Substitutions in an antibody Fv directed at an Rrf2 family transcriptional regulator

The target, a bacterial Rrf2 family transcriptional regulator or one domain of it, has the sequence: MFRLSKQADYAIQLLHRLSSLDKNKALSLRTFSDESNISFLFLQRIARELKQAKMIESKQGVQGGYFLIKKYADISLMDVIKAIDKPVFAPCVIDEKTCKLIHTCTTKAGIERVQKKMIALLKATPIAGLTS

The starting binder, an antibody Fv, has the sequences: VH: DVQLQESGPSLVKPSQTLSLTCSVTGDSVTRNEWSWIRKFPGNRLEYMGYVNRKGKTEYNPSLKSRISITRDTSKNQYYLDLNSVTTEDTATYYCANAYLDYWGQGTLVTVSA VL: DIVLTQSPATLSVTPGNSVSLSCRASQSVDKRLHWYQQKSHESPRLLIKYAYVLESGIPSRFRGRGRGTRFRLSINSVETEDFGMYFCQQDNKFPETFGGGTKLEIK

Backbone model:
């Protein structure tokens, strides 16, 4: 069964919440932490990664916080996984045994073809379709 | 792709109400925020107001008593009504999404006796 | 309302040269300053959003910078299709406002 990392799941939840903001508004991570029961420190890390990936930006001041700078409809599942998990083999849950089996000469080309198809699927999957 | 198209009269007499329609395709009028902007002769742009996803409006104070923005979800359209127009309301009128990255092609409205 | 002052009003340039356009806000708009191009008989076209983020499909010769009250749009090696009007716009505080524009014309 395919599973997102905890961090990627929380990132999608944050991006979804930011997509619901009224024009000119920003969301503090404290407010979202209270709404979601996700740790504030965890959200700080997630927000830093999403900002580095140019999906969100910060606003300074009393009404400060975060807001989307990439249209929510244009954010793919692959965009989030890449920003948060920085995978060699997205979107897998990887253990050491599975990686060792993938490197056998007999099956490597076949596994790479499957991996390319999985990446293409994730790129074609907007997160907006998962949260509506 | 989101497409916006203005329609309405090109000539309106002073003191009348200017009424314009924006037809939206490629998005639902209820899932986004939509705005009206006008460009006067001499290239001055003015943001007139918007309607949010909940149907609430906010208007430029310069137009507050004269402007109304409404929408019709069944037709996927939103509208501008500007009351008591004068020749100073002559402009090219644009519909756009609230983030101003999708614009209609604009329609020139002349207010003249 | 936040007043955006653009300068110069007109900028004459020979294609191939670089230019810089200025936009100044009467109060801070943080990074919520956007740049538009409008050619004759066309609708405004978004170039730069949030001071520095290049809109999809816009050539990399366009570059925005600034924060707060002072902003610039740079065009490296101006091409013939770049001539037209340029507007800055803020959406930090309602009502949103536009600058008076800079006309970029061939020298």
């Amino acid at each position: 069964m395919f599973r997102l990392s905890k961090q990627a799941d929380y990132a999608i939840q944050l991006l979804h919440r930011l997509s619901s903001l009224d024009k000119n508004k920003a969301l503090s991570l404290r407010t979202f932490s209270d709404e979601s029961n996700i740790s504030f420190l965890f959200l700080q890390r997630i927000a830093r990664e999403l900002k580095q990936a140019k999906m969100i930006e910060s606003k300074q001041g009393v009404q400060g916080g975060y807001f989307l700078i990439k249209k929510y409809a244009d954010i793919s599942l692959m965009d989030v996984i890449k920003a948060i998990d920085k995978p060699v083999f997205a979107p897998c849950v990887i253990d050491e045994k599975t990686c060792k089996l993938i490197h056998t000469c007999t099956t490597k080309a076949g596994i790479e073809r499957v991996q390319k198809k999985m990446i293409a699927l994730l790129k074609a999957t907007p997160i907006a379709g998962l949260t509506s | 792709d989101v497409q916006l198209q203005e329609s309405g009269p090109s000539l309106v007499k002073p003191s009348q109400t200017l009424s314009l329609t924006c037809s939206v395709t490629g998005d639902s009028v209820t899932r986004n925020e939509w705005s009206w902007i006008r460009k006067f002769p001499g290239n001055r742009l003015e943001y007139m107001g918007y309607v949010n996803r909940k149907g609430k409006t906010e208007y430029n104070p310069s137009l507050k008593s004269r402007i109304s923005i409404t929408r019709d979800t069944s037709k996927n359209q939103y509208y501008l009504d500007l009351n008591s127009v004068t020749t100073e309301d002559t402009a090219t009128y644009y519909c756009a999404n609230a983030y101003l990255d999708y614009w209609g092609q604009g329609t020139l409205v002349t207010v003249s006796a | 309302d936040i007043v955006l002052t653009q300068s110069p009003a007109t900028l004459s340039v020979t294609p191939g040269n670089s230019v810089s356009l200025s936009c100044r806000a009467s109060q801070s708009v943080d990074k919520r300053l956007h740049w538009y191009q409008q050619k004759s008989h066309e609708s405004p076209r978004l170039l730069i959003k949030y001071a520095y983020v290049l809109e999809s499909g816009i050539p990399s010769r366009f570059r925005g910078r600034g924060r707060g009250t002072r902003f610039r749009l740079s065009i490296n090696s101006v091409e013939t299709e770049d001539f037209g009007m340029y507007f800055c716009q803020q959406d930090n505080k309602f009502p949103e406002t536009f600058g008076g524009g800079t006309k970029l014309e061939i020298k």

The site comprises the target's stretch from Ser19 to Ala26, mostly loop, together with strand residues Glu57 to Lys59, Phe67 and Leu68 and nearby loop residues Lys54, Gln60, Ile69 and Lys71. It thus mixes charged and polar groups with a hydrophobic patch. Binder residues are marked heavy-chain or light-chain and numbered sequentially along each chain; unmarked residues belong to the target. All structures and binding outcomes here are computed predictions, and none comes from an experiment. Each round modifies the best design so far, called the baseline, and is compared with it.

Round 1. For light-chain Tyr50Phe with Tyr52Leu, both in CDR-L2, the computed result is weaker binding. In the baseline, light-chain Tyr50 rests against Phe67 and Ile69, while light-chain Tyr52 hydrogen-bonds to Glu57. The variant cannot be placed reliably on the target. Both substitutions remove a hydroxyl, and leucine cannot maintain the bond to Glu57, which may contribute, although the two effects are not separable. The baseline stands.

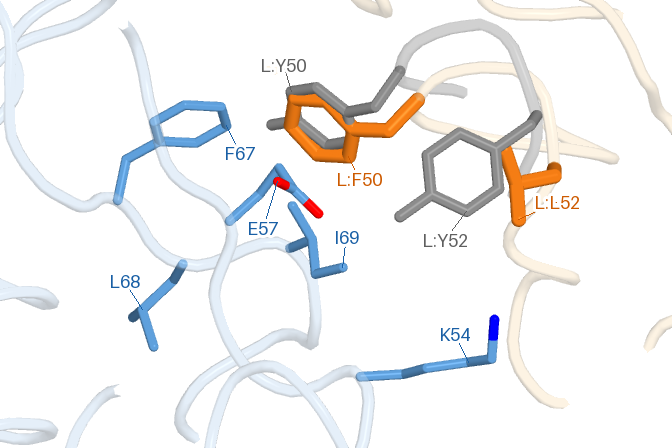
Light-chain Tyr50Phe and Tyr52Leu near Glu57, Phe67 and Ile69, with old side chains gray, new ones orange and target residues blue. Dashes in these pictures mark polar contacts in a single prediction; the discussion ignores those that don't recur across predictions.

Round 2. Relative to the baseline, heavy-chain Glu33Asn (CDR-H1) with Arg53Tyr (CDR-H2) is predicted to bind far worse. Heavy-chain Glu33 lies near the like-charged Asp22, and heavy-chain Arg53 touches Ser20 and hydrogen-bonds to its backbone. No dependable pose emerges for the variant. Any relief of repulsion may be outweighed by replacing a long, flexible hydrogen-bond donor with a rigid ring. Neither substitution is kept.

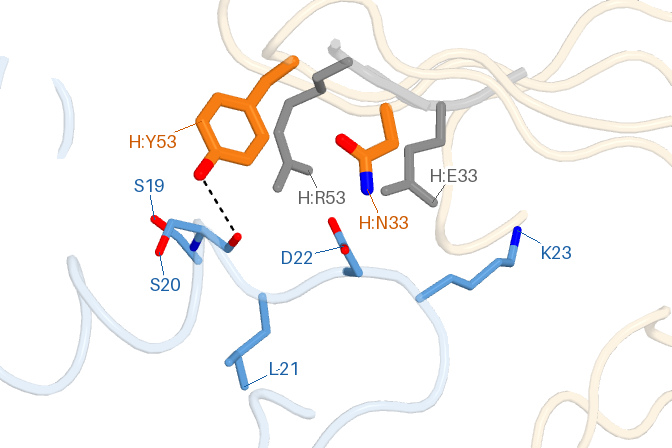
Heavy-chain Glu33Asn and Arg53Tyr beside target residues Ser19 to Lys23.

Round 3. For light-chain Lys31Tyr, in CDR-L1, the prediction is essentially no change in binding. The lysine forms a salt bridge with Glu57, whereas the tyrosine only lies against that residue. Elsewhere, light-chain Val53 meets Ile69 and light-chain Arg67 bonds to the Ser58 backbone. The salt bridge therefore appears dispensable, or is offset by these gains. The baseline retains lysine.

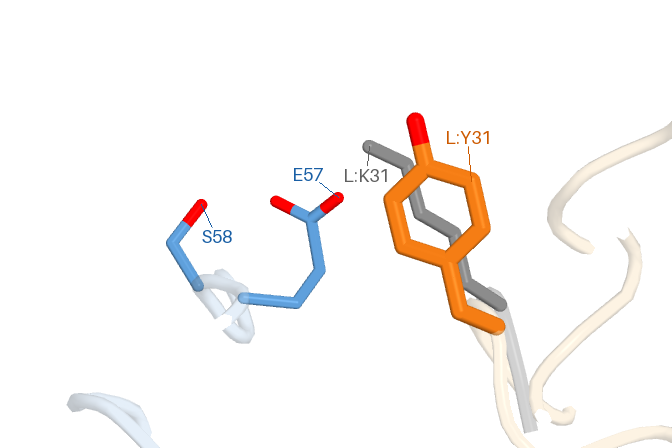
Light-chain Lys31Tyr with Glu57 and Ser58.

Round 4. Heavy-chain Arg53Tyr (CDR-H2) with Ala98Tyr (CDR-H3) is predicted to be very harmful to binding. The arginine engages Ser20, and the small alanine sits against Lys23; with both tyrosines, the pose becomes uncertain. The substitution shared with round 2 falls under suspicion, but it is not tested alone, and a ring replacing alanine could also crowd Lys23. The pair is discarded.

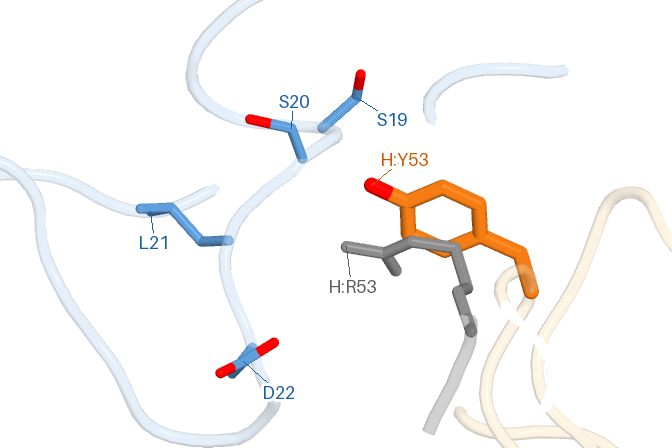
Heavy-chain Arg53Tyr beside target residues Ser19 to Asp22.

Round 5. If we introduce light-chain Tyr52Lys in CDR-L2, the model gives looser binding. The tyrosine hydrogen-bonds to Glu57, and although lysine could in principle pair with that carboxylate, no trustworthy pose results. Together with round 1, this suggests that a hydroxyl held on a rigid ring suits the position better than an aliphatic group or a mobile charge. The tyrosine stays.

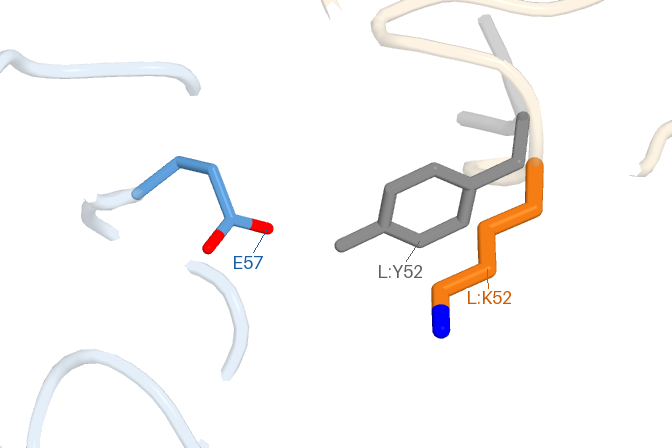
Light-chain Tyr52Lys with Glu57.

Round 6. With light-chain Phe94Leu and Glu96Asp in place in CDR-L3, the binder is expected to bind better. The leucine grazes Lys23 and Asn24, much as the phenylalanine grazes Asn24, and the aspartate preserves the glutamate's salt bridge to Lys23. That lysine also gains contact with heavy-chain Tyr99 and a salt bridge with light-chain Asp91. Smaller side chains may let it settle more snugly between the chains, though neither substitution can be credited alone. Both enter the baseline.

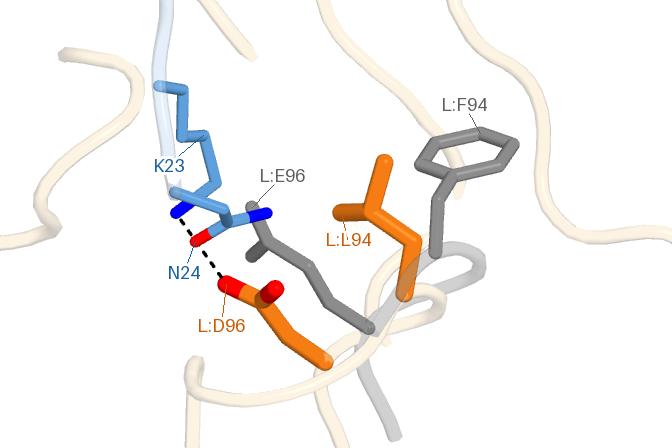
Light-chain Phe94Leu and Glu96Asp with Lys23 and Asn24.

Round 7. For light-chain Arg32Tyr, in CDR-L1, the computed result is much weaker binding. The arginine lies against Phe67, whereas the tyrosine variant has no reliable placement. A guanidinium group can stack on an aromatic ring while donating hydrogen bonds, and tyrosine presumably cannot reproduce that combination of reach and polarity. The arginine is retained.

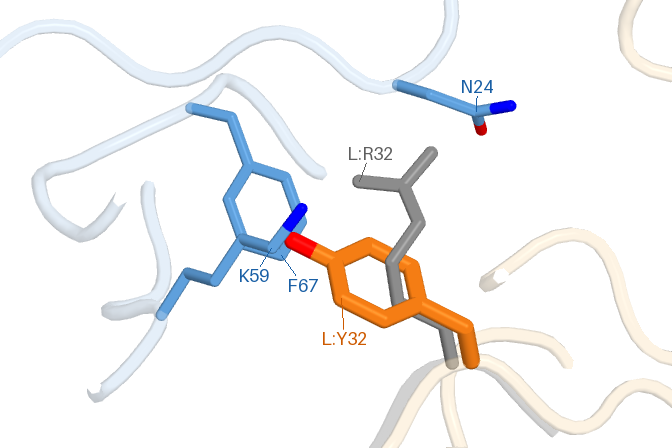
Light-chain Arg32Tyr with Asn24, Lys59 and Phe67.

Round 8. Relative to the baseline, light-chain Asp30Glu in CDR-L1 is predicted to bind about the same. The aspartate only brushes Ser58, Lys59 and Gln60. The longer glutamate lies against Lys59 and bonds to the Gln60 backbone, while light-chain Asn92 gains a hydrogen bond to Lys59. These additions do not explain the level outcome, and the substitution is not adopted.

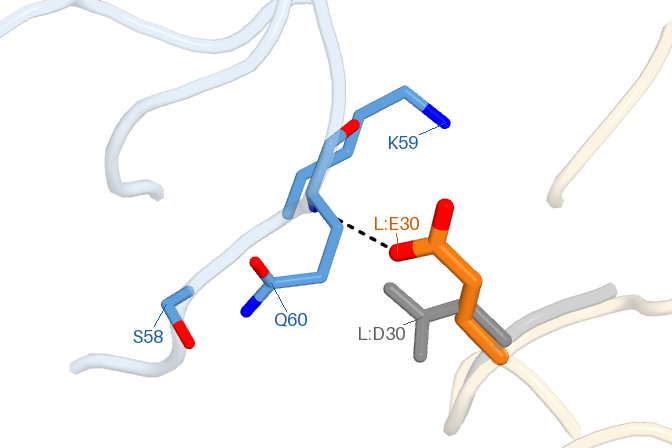
Light-chain Asp30Glu with Ser58, Lys59 and Gln60.

Round 9. For heavy-chain Asp101Pro, in CDR-H3, the prediction is worse binding. The aspartate contacts Lys71 and forms a salt bridge with it, whereas proline has no persistent contact with the target. Closer contact between light-chain Leu94 and Lys23 does not compensate. Losing the charge pair is the likely cause, although proline may also distort the loop. The aspartate stays.

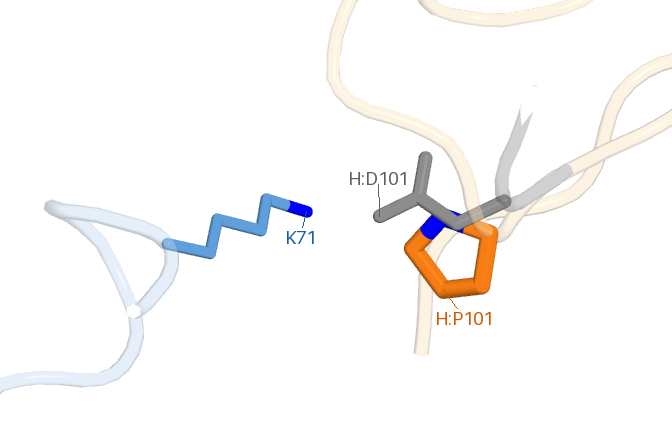
Heavy-chain Asp101Pro with Lys71.

Round 10. Heavy-chain Glu33Gln, in CDR-H1, is predicted to be of little consequence for binding. The neutral amide removes the like-charge pairing with Asp22, rests against that residue and bonds to the backbone of Leu21 and Lys23; heavy-chain Asn52 also meets Asp22. The contacts look more favorable than the outcome, perhaps because exposed polar groups merely exchange water for protein partners. The baseline is unchanged.

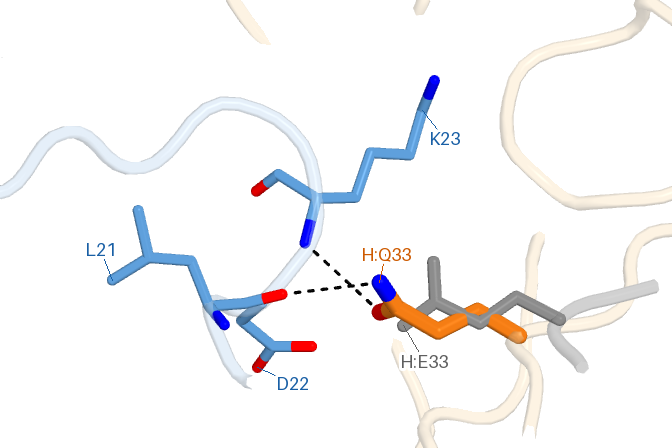
Heavy-chain Glu33Gln with Leu21, Asp22 and Lys23.

Round 11. If we introduce light-chain Asp91Gly in CDR-L3, the model gives tighter binding. The aspartate's salt bridge to Lys23 disappears, and glycine makes only glancing contact with Lys23 and Asn24. However, light-chain Arg32 now bonds to the backbone of Asn24 and Lys25, light-chain Arg67 touches Gln60, and heavy-chain Glu33 no longer sits close to Asp22. Removing the side chain seems to permit a better fit of the target loop, worth more than the salt bridge. The glycine is carried forward.

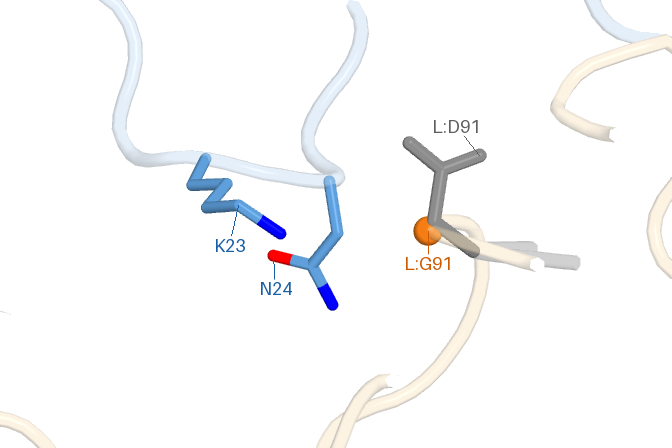
Light-chain Asp91Gly with Lys23 and Asn24.

Round 12. With light-chain Gly91Arg in place at the same position, the binder is expected to bind far worse. Glycine leaves room beside Lys23 and Asn24, whereas the arginine variant yields no credible pose. Arginine would add both bulk and positive charge next to Lys23, and the order of glycine, aspartate, then arginine is consistent with a preference for open space. The glycine remains.

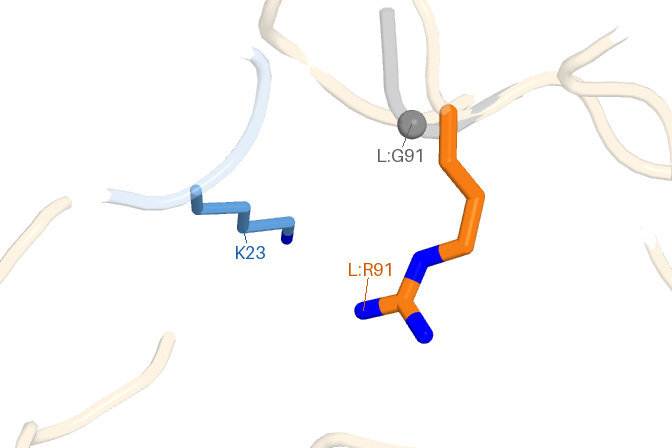
Light-chain Gly91Arg with Lys23.

Round 13. For light-chain Asn92Ser with Lys93Leu, both in CDR-L3, computed binding is about unaltered. The asparagine hydrogen-bonds to Lys59 and, through its backbone, to Asn24; serine only skims Asn24, as do both residues at light-chain position 93. Light-chain Asp30 and Arg67 lose their contacts with Gln60, while light-chain Tyr52 gains one with Lys54. The lost interactions appear either modest or compensated. Neither substitution is adopted.

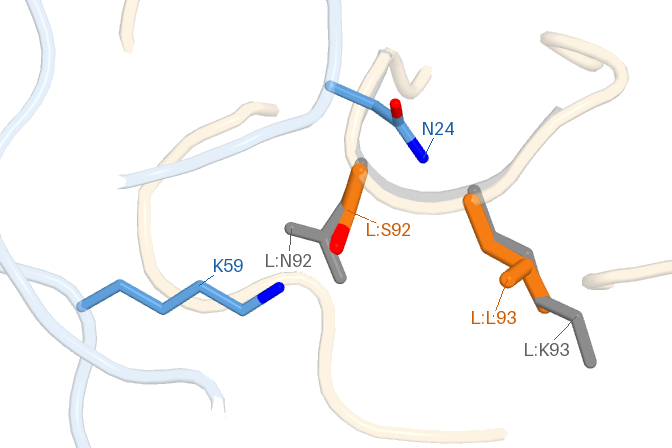
Light-chain Asn92Ser and Lys93Leu with Asn24 and Lys59.

Round 14. Relative to the baseline, light-chain Arg32Lys (CDR-L1) with Asn92Lys (CDR-L3) is predicted to bind far worse. Despite the nearby positive charge of Lys59, the arginine bonds to the Asn24 and Lys25 backbone and lies against Asn24 and Phe67, while the asparagine bonds to Asn24 and Lys59. The variant's pose is unresolved. Lysine lacks arginine's flat, multiply donating group, and at light-chain position 92 it may repel Lys59; either could be responsible. Both are rejected.

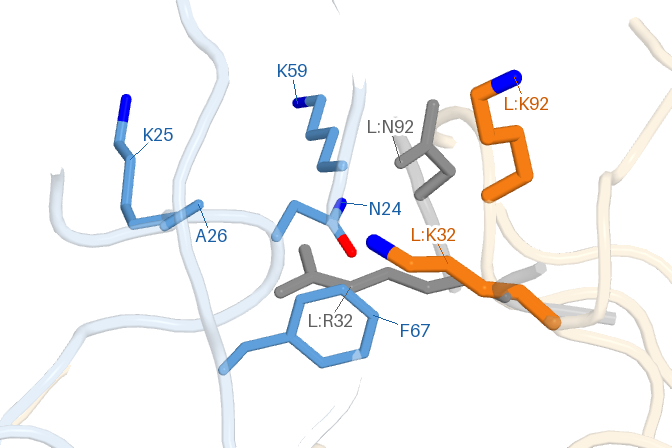
Light-chain Arg32Lys and Asn92Lys with Asn24, Lys25, Lys59 and Phe67.

Round 15. For light-chain Arg32Lys (CDR-L1) with Lys49Asp (framework), the prediction is much worse binding. The arginine's contacts with Asn24, Lys25 and Phe67 are again at stake, whereas light-chain Lys49 merely brushes Ile69. No reliable pose is obtained. The framework charge reversal may contribute, but rounds 7 and 14 support the inference that light-chain position 32 needs arginine specifically. The baseline stands.

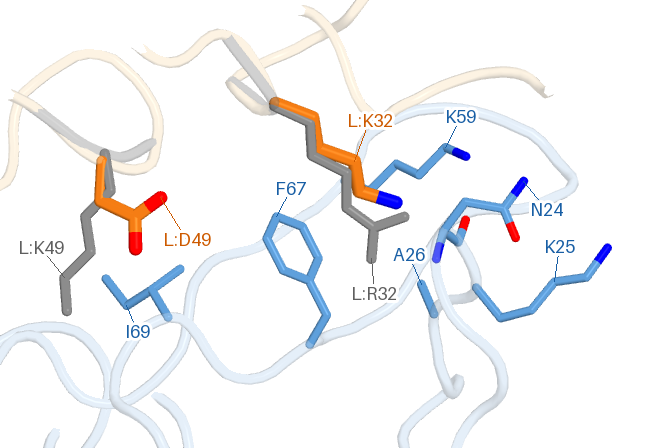
Light-chain Arg32Lys and Lys49Asp, laid onto the baseline pose, with Asn24, Lys25, Phe67 and Ile69.

Round 16. Heavy-chain Tyr102Trp (CDR-H3) with light-chain Asn92Asp (CDR-L3) is predicted to benefit binding. The tyrosine scarcely reaches Lys71, whereas the larger tryptophan lies against it. The aspartate replaces the asparagine's hydrogen bonds to Asn24 and Lys59 with a salt bridge to Lys59. Each change suits a lysine, one offering aromatic surface and the other an opposite charge, but their shares are unknown. Both enter the baseline.

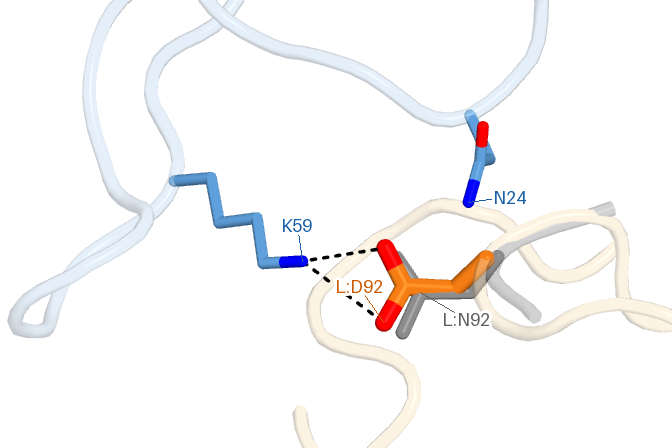
Light-chain Asn92Asp with Asn24 and Lys59.

Round 17. If we introduce heavy-chain Tyr50Gln (CDR-H2) with Ala98Asp (CDR-H3), the model gives looser binding. Both original residues lie against Lys23, and both replacements make only marginal contact. Heavy-chain Tyr99 shifts from Lys23 to Lys71, and heavy-chain Trp102 loses its contact with Lys71. The hydrocarbon portion of Lys23 seems better served by a nonpolar lining than by additional polar groups. The pair is not kept.

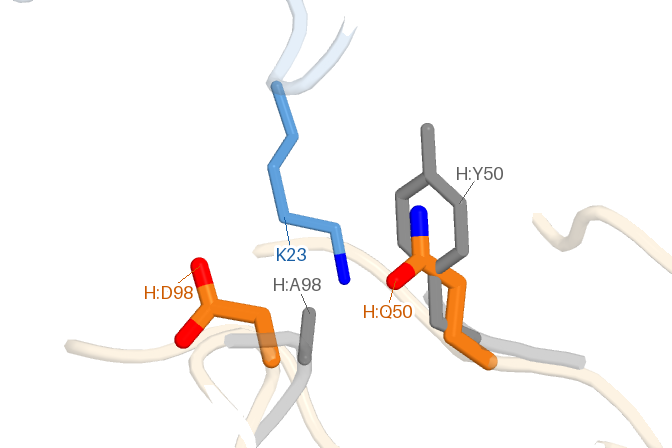
Heavy-chain Tyr50Gln and Ala98Asp with Lys23.

The best design overall is that of round 16, carrying heavy-chain Tyr102Trp and light-chain Asp91Gly, Asn92Asp, Phe94Leu and Glu96Asp. It is predicted to bind far better than the starting Fv, with a confidently modelled interface.

Its sequences are: VH: DVQLQESGPSLVKPSQTLSLTCSVTGDSVTRNEWSWIRKFPGNRLEYMGYVNRKGKTEYNPSLKSRISITRDTSKNQYYLDLNSVTTEDTATYYCANAYLDWWGQGTLVTVSA VL: DIVLTQSPATLSVTPGNSVSLSCRASQSVDKRLHWYQQKSHESPRLLIKYAYVLESGIPSRFRGRGRGTRFRLSINSVETEDFGMYFCQQGDKLPDTFGGGTKLEIK

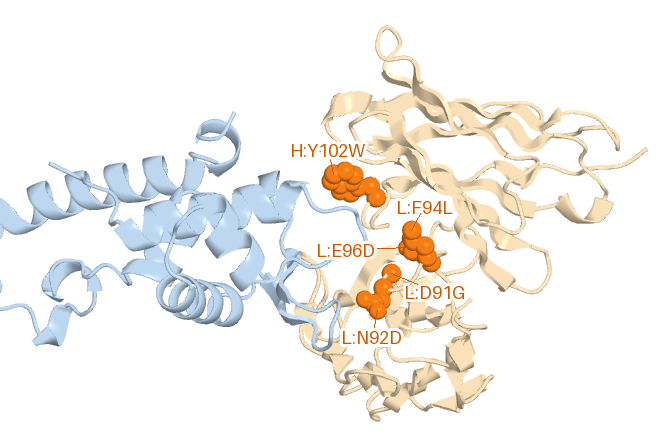
The final complex, with the target pale blue, the binder pale orange and side chains that differ from the start as orange spheres.

The predictions favor a binder that meets the target's lysines with well-placed carboxylates and, for Lys23 and Lys71, nonpolar surface. Lys23 pairs with light-chain Asp96 and is lined by heavy-chain Tyr50, Ala98 and Tyr99, with glycine at light-chain position 91 and leucine at 94 apparently leaving room for its loop. Lys71 takes heavy-chain Asp101 and Trp102, and Lys59 takes light-chain Asp92. They also favor arginine at light-chain position 32, spanning the Asn24 and Lys25 backbone and Phe67, and tyrosines at light-chain positions 50 and 52, facing the hydrophobic patch and Glu57 respectively. Heavy-chain Arg53 is best retained, although the evidence comes only from paired substitutions.

Light-chain positions 30, 31 and 93 and heavy-chain position 33 tolerate some variation, without predicted gain. The models disfavor bulk or positive charge crowding Lys23, polar replacements in its lining, proline in place of heavy-chain Asp101, and replacement of light-chain Arg32 or Tyr52. At this site, predicted binding appears to depend more on how each side chain fits than on the accumulation of polar contacts.